Q: The target is the UPF0262 protein ELI_10965 from Erythrobacter litoralis: MAQHRISHISLDENTILWRNADIEQERRVAIYDLIEENTFKPVRSNAAGHTGPYRLHLSVQDGRLAMDIRDRDDEELEMLILGLARFRRPIREYFAICDSYYQAIRKATPSEIETIDMARRGVHNHAAELLIERLEGKVETDFPTARRLFTLICVLHIKG

The starting design is a 64-residue minibinder: MELTPWERFDERDRRRFILNMLSGGAIRFFKEFEEEVEKGNYEKAKEALKNFLRAVELMEKELE

Computed backbone of the complex, before any changes:
């Protein structure tokens, strides 16, 4: 039976600087939610007869996302390299949103949380559209999966 | 007005995202509290503790 989904995901520790507890928590939740429910079908691997599930390793090198896709036995299936230039603004907006939550708590303005969440929704939806476009012809996926992958891309851009 | 499938997923994630941001903030405020106590800056420690308790209160409200 085909299981076109990610069953395990890891991030390159060499590119991650854990300086903010709320971003580290967002990483953990994004990984859990992604693994529990996702659609991820690598086109070239599927054409070669692989039906999943897949193990995924993510890293960022020189402004490019490296997606190392492996089978259930951790054997490499393919490596996808994606340019991230169009993600620069969404990534910055994501971190600005996280800071806004922190500041709302400090300023005792919790009524702003709903407004901040609406902005978060906009950034994630836009970034998910961009990611699906970048993956067209390479990986078949859906919006919820792309949104959560975007969060992990943001985590990989933490630079101290 | 009907929501697309992606909008329905985002709404289901809202609660989880907010709780994660609040819990992350609580951890940051508690660490600030510990640091300021160590430095002997008790007024700043009190402010950090108040922010920690506020984050916890907001988490309770989100879970209702």

How does it sit on the target?

A: The prediction cannot place it reliably. Every structure and outcome here is computed, with a model's assessment of the interface deciding each comparison in place of an experiment.

Q: What does R54→V do, in the binder's second helix?

A: It ranks lower. A long, charged side chain becomes short and hydrophobic, but neither design docks convincingly, so contacts cannot explain the drop. The parent sequence, meaning the best design so far, stays unchanged.

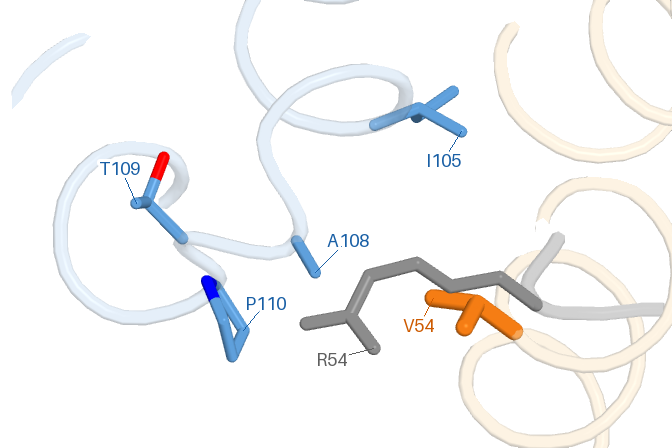
R54→V, with the old side chain gray, the new one orange, and target I105, A108, T109 and P110 blue. Here and below, any dashes link polar atoms that lie close in one sampled model; the discussion ignores those that don't recur across predictions.

Q: And W6→R + F17→W + G25→Q?

A: This variant ranks far higher and becomes the parent sequence. A defined pose appears, with loop residue R6 forming a salt bridge to target E129. In the first helix, W17 lies against target R120, H124 and R147, plausible partners for a broad aromatic ring. Binder Q25 hydrogen-bonds to target D22 and meets target Y101, Y102 and I105. This comparison alone cannot divide the credit.

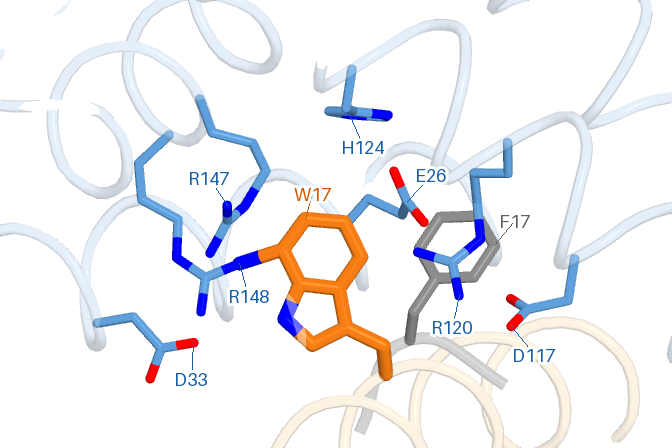
F17→W, with target residues including R120, H124 and R147.

Q: What about L53→K, in the second helix?

A: It is predicted to bind more tightly and is carried forward. Neither side chain keeps a stable hold on the target, so the benefit may be indirect: binder L58 now rests against target I105 and I113.

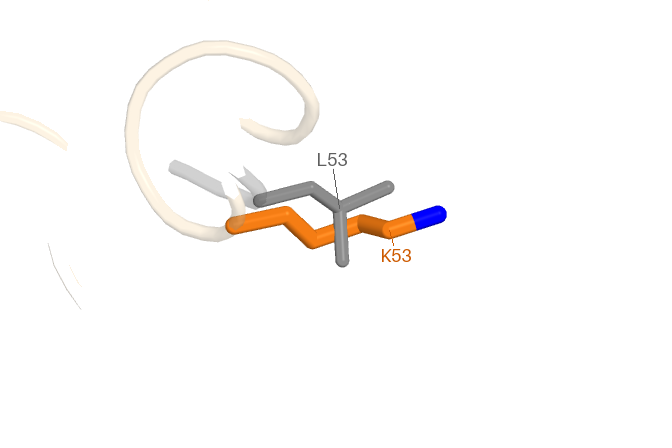
L53→K, with no target residue close enough to draw.

Q: How does S23→K fare, in the first helix?

A: It ranks lower. Serine hydrogen-bonds to target Q25, whereas lysine only leans against it and brings a positive charge near target R28. The lost bond and the repulsion may both contribute.

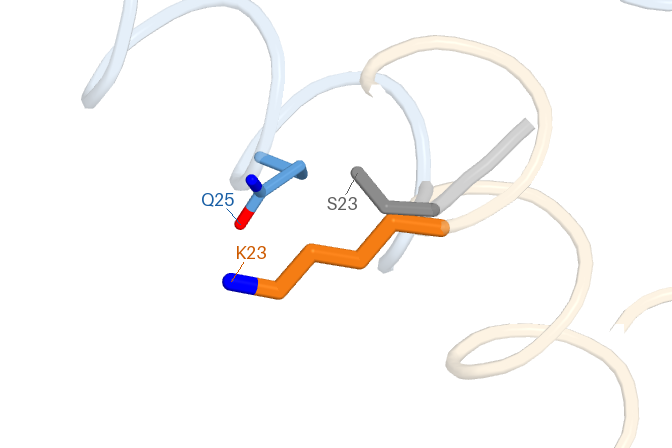
S23→K beside target Q25.

Q: What happens with the binder reversion Q25→G?

A: It is predicted to bind far more weakly. Glycine only grazes target D22, giving up the hydrogen bond and the packing against target Y101, Y102 and I105, and the pose shifts. This isolates the glutamine as important, probably for those contacts and perhaps because it favors a helix more than glycine does.

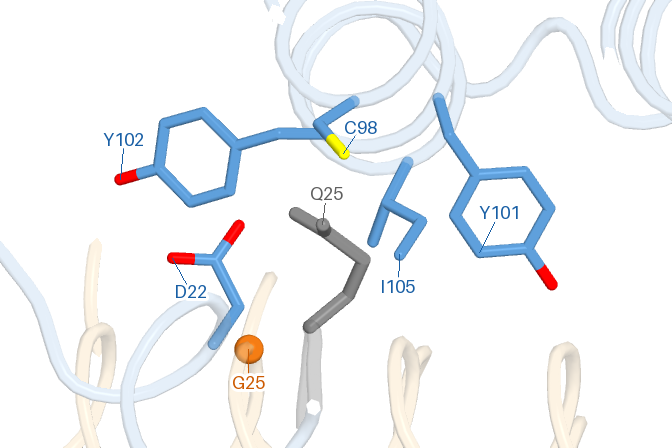
Q25→G, with target D22, Y101, Y102 and I105.

Q: And N20→T, in the first helix?

A: It ranks about the same and is not kept. Asparagine touches target V29, while threonine also reaches target Q25 and E26. Either compact polar side chain seems to fit.

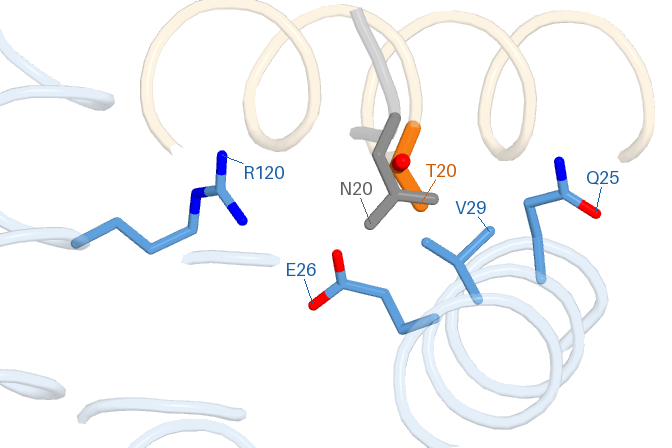
N20→T, with target Q25, E26 and V29.

Q: What comes of W17→S + E32→F + L58→V?

A: The variant ranks far lower, and its placement becomes uncertain. In the parent sequence, W17 sits against target R120 and H124, E32 hydrogen-bonds to target Y102, and L58 covers target I105, P110 and I113. All three sites change together, so no single mutation takes the blame.

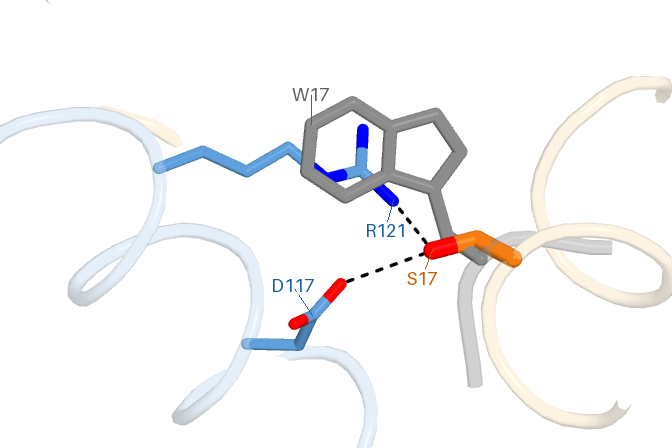
W17→S, with the old binder overlaid on the new pose beside target D117 and R121.

Q: How about D13→I + R14→N + F29→M, all in the first helix?

A: Predicted binding is much weaker. Isoleucine cannot keep D13's salt bridge to target R147. Methionine retains F29's contacts with target Y102 and I105 but misses R106. N14 removes a positive charge near target R121 and hydrogen-bonds to target R120 and R147, yet binder W17 loses its hold on R120. The individual effects cannot be separated.

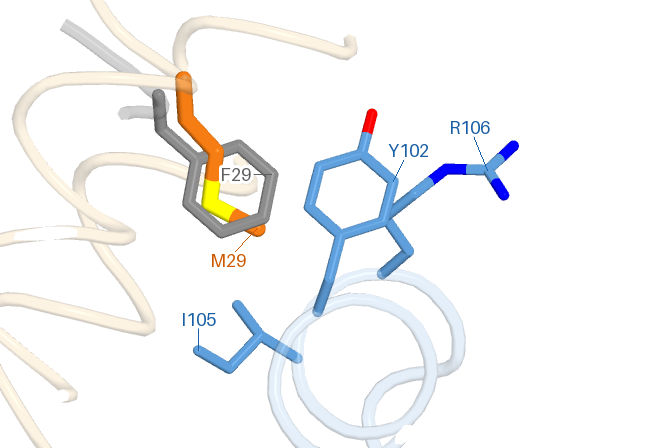
F29→M, with target Y102, I105 and R106.

Q: And F9→D + Q25→G + R54→K?

A: This ranks far lower, with no dependable pose. In the parent sequence, loop residue F9 touches target R121 and R147, and R54 hydrogen-bonds to the backbone of target I105 and R106. Q25→G is very costly alone and could suffice to explain the result.

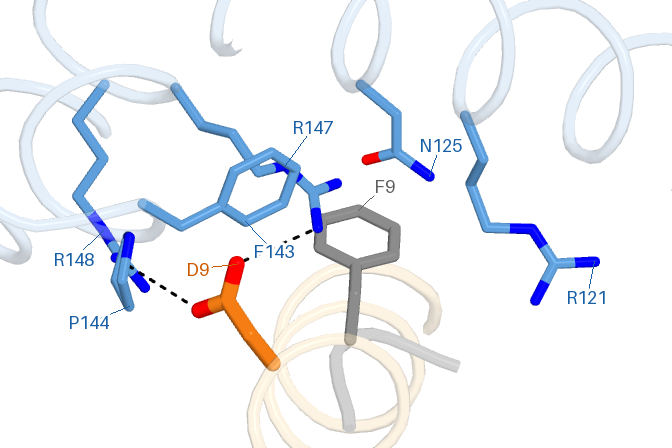
F9→D, with target residues including R121, N125 and R147.

Q: What about F9→D + W17→F + E32→K?

A: It is predicted to bind far more weakly and cannot be placed with confidence. The mutations remove the ring beside target R121 and R147, shrink the ring against target R120 and H124, and reverse the charge facing target Y102. Any of these might contribute.

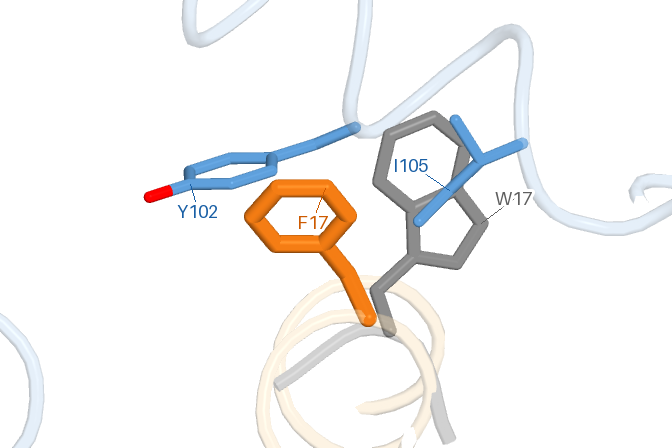
W17→F, with the old binder overlaid on the new pose beside target Y102 and I105.

Q: What does S23→R do?

A: It ranks far lower. Like lysine, arginine touches target Q25 without serine's hydrogen bond, and binder W17 also loses its backbone hydrogen bond with target R120. Both variants suggest that long, positive side chains suit this spot poorly.

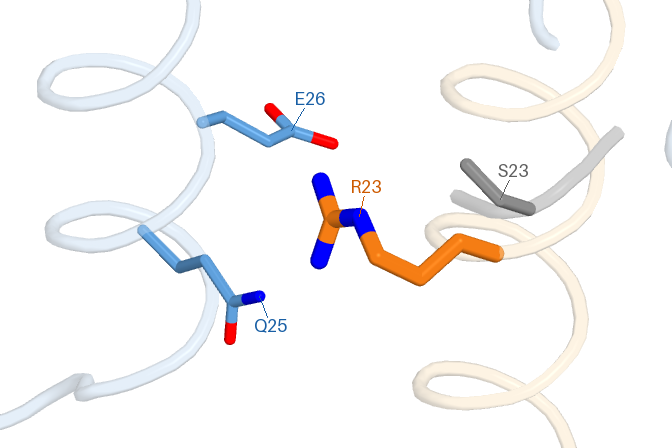
S23→R beside target Q25 and E26.

Q: And I18→Y, in the first helix?

A: It is predicted to bind more weakly. Both side chains meet target I113 and D117, but binder Q25 loses contact with target Y102, and binder L58 with target I113. The bulky ring may disturb the surrounding fit.

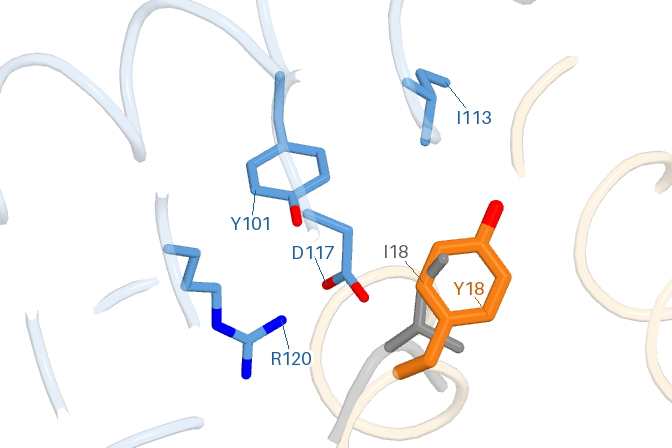
I18→Y, with target Y101, I113, D117 and R120.

Q: How does R14→Q + R16→Y + I18→T compare?

A: It ranks roughly level, so the parent sequence stays. Q14 replaces a like-charge pairing with a hydrogen bond to target R121. Y16 trades a salt bridge to target D33 for a hydrogen bond, and T18 trades packing for a hydrogen bond to target D117. Gains and losses along this helix may cancel, or each may be small.

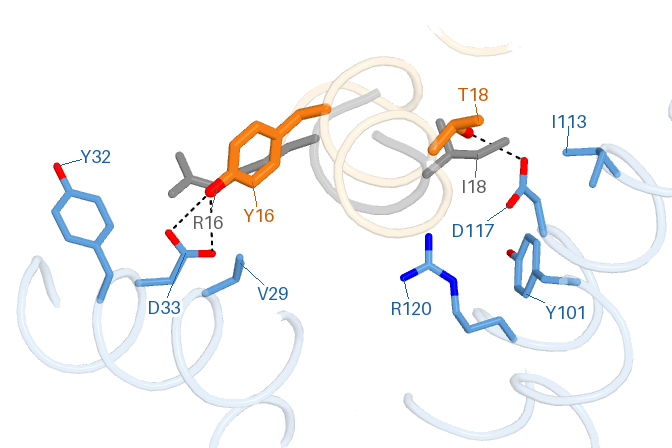
I18→T and R16→Y, with target residues including D33, I113 and D117.

Q: What about E32→F alone?

A: It ranks far lower. Glutamate, in the first helix, both touches and hydrogen-bonds to target Y102, while phenylalanine finds no lasting partner. Binder R54 also loses its bond to the backbone of target R106. A hydrogen-bond acceptor seems to suit this tyrosine better than another ring.

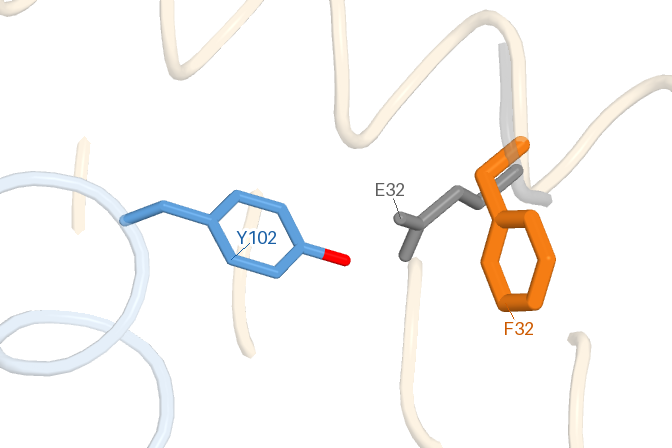
E32→F beside target Y102.

Q: And N20→Q + E34→K + L58→Q?

A: The variant is predicted to bind much more weakly, and the binder shifts. Q20 only brushes target V29 and D33, and position 34 has no consistent target contact before or after. Polar Q58 keeps target P110 but leaves the hydrophobic I105 and I113, a plausible cost that this variant does not isolate.

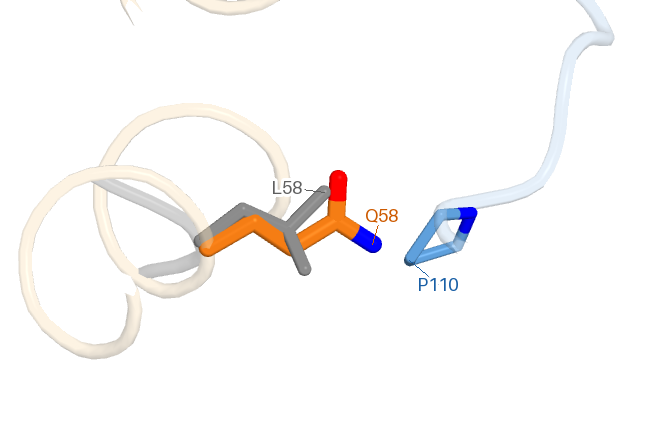
L58→Q, with the old binder overlaid on the new pose beside target P110.

Q: What does F9→D do by itself?

A: Its rank is essentially unchanged, and it is not kept. Aspartate gives up the ring's packing against target R121 and R147, but forms a salt bridge with R147 and touches target P144, which may compensate. The drops in the earlier variants containing it therefore probably depend on their other mutations.

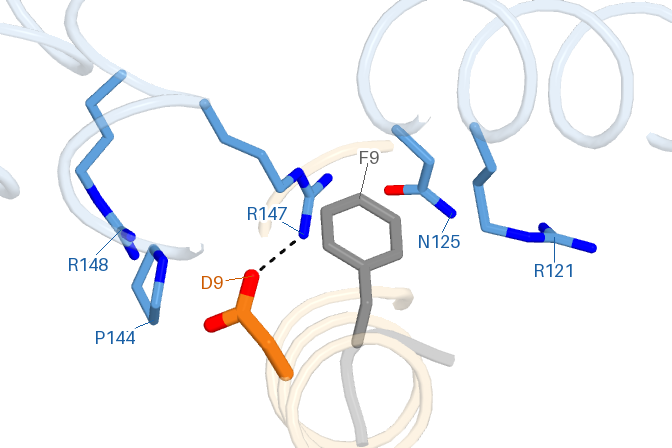
F9→D, with target residues including R121, P144 and R147.

Q: How about N20→R?

A: It ranks far lower. Arginine keeps contact with target V29 and adds a salt bridge to target D33, but the pose moves. Target R120 loses its backbone hydrogen bond with binder W17 and its packing with binder M21. Since threonine is tolerated here, arginine's length may be the problem.

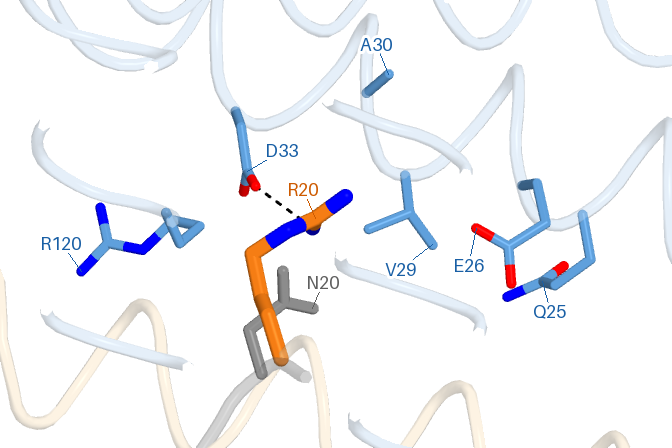
N20→R, with target residues including V29, D33 and R120.

Q: And F9→W?

A: It is predicted to bind more tightly and becomes the parent sequence. Tryptophan preserves the contacts with target R121 and R147, extends to target H124 and N125, and hydrogen-bonds to N125. Where aspartate exchanges one interaction for another, the larger ring with its NH donor appears to add to what is already there.

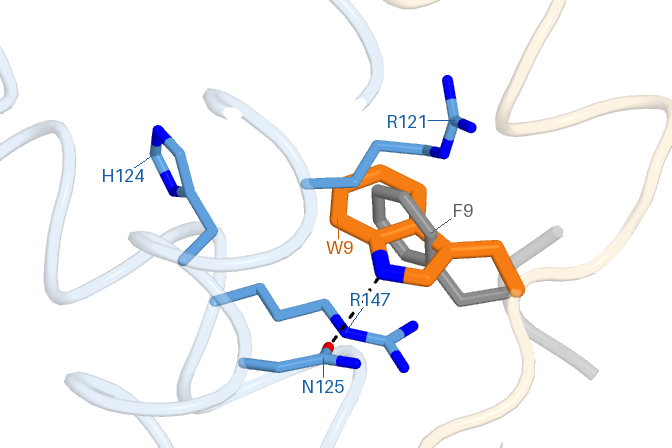
F9→W, with target R121, H124, N125 and R147.

Q: What happens with I18→R?

A: It ranks far lower. Isoleucine rests against target D117, while arginine touches target I113 and forms salt bridges with target E114 and D117. However, binder W9 loses its hold on target N125, and binder R8 its backbone bond with target R147. As with tyrosine, a large side chain here seems to cost contacts elsewhere.

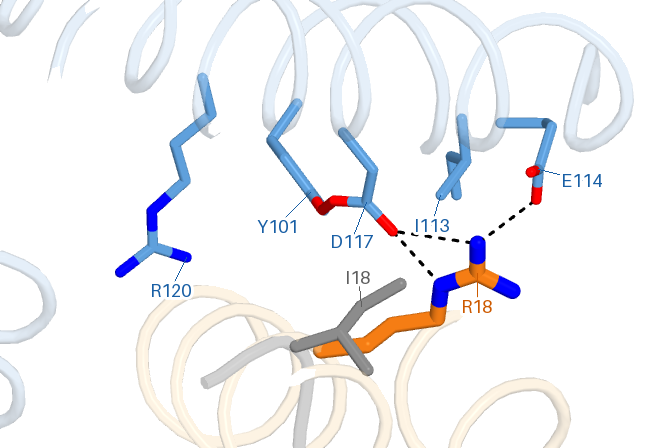
I18→R, with target residues including I113, E114 and D117.

Q: Which design ranks highest overall?

A: The one carrying W6→R + F9→W + F17→W + G25→Q + L53→K, which ranks far above the start and has a confidently predicted interface: MELTPRERWDERDRRRWILNMLSGQAIRFFKEFEEEVEKGNYEKAKEALKNFKRAVELMEKELE

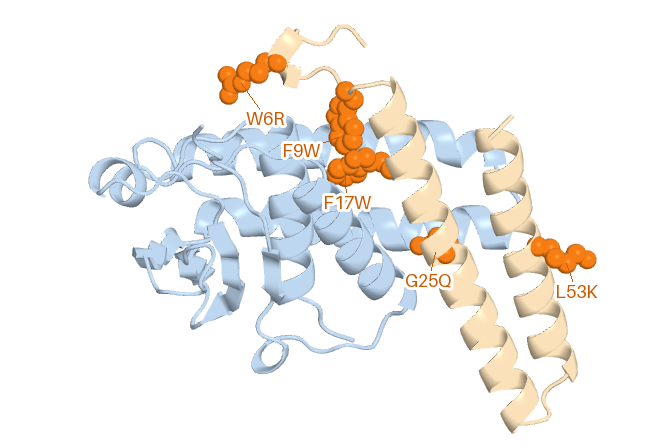
The final complex, with the target pale blue, the binder pale orange, and side chains that differ from the start as orange spheres.

Q: What does this target want from a binder?

A: The predictions favor broad aromatic rings against the target's arginine-rich patch around R120, R121, H124 and R147. Binder W9 and W17 supply them, though only W9 is tested alone. Along the first helix, single mutations support three polar side chains: glutamine at 25 for target D22 and the nearby tyrosines, serine at 23 for target Q25, and glutamate at 32 for target Y102.

Around target I105, the model places hydrophobic binder F29 and L58, with R54 bonding to the target backbone, although their separate contributions are less certain. Lysine is favored over leucine at binder position 53, apparently indirectly.

The predictions disfavor glycine at binder position 25, phenylalanine at 32, long positive side chains at 20 and 23, and bulky ones at 18. In these models, a new salt bridge is a poor trade when it displaces the contacts that hold the pose.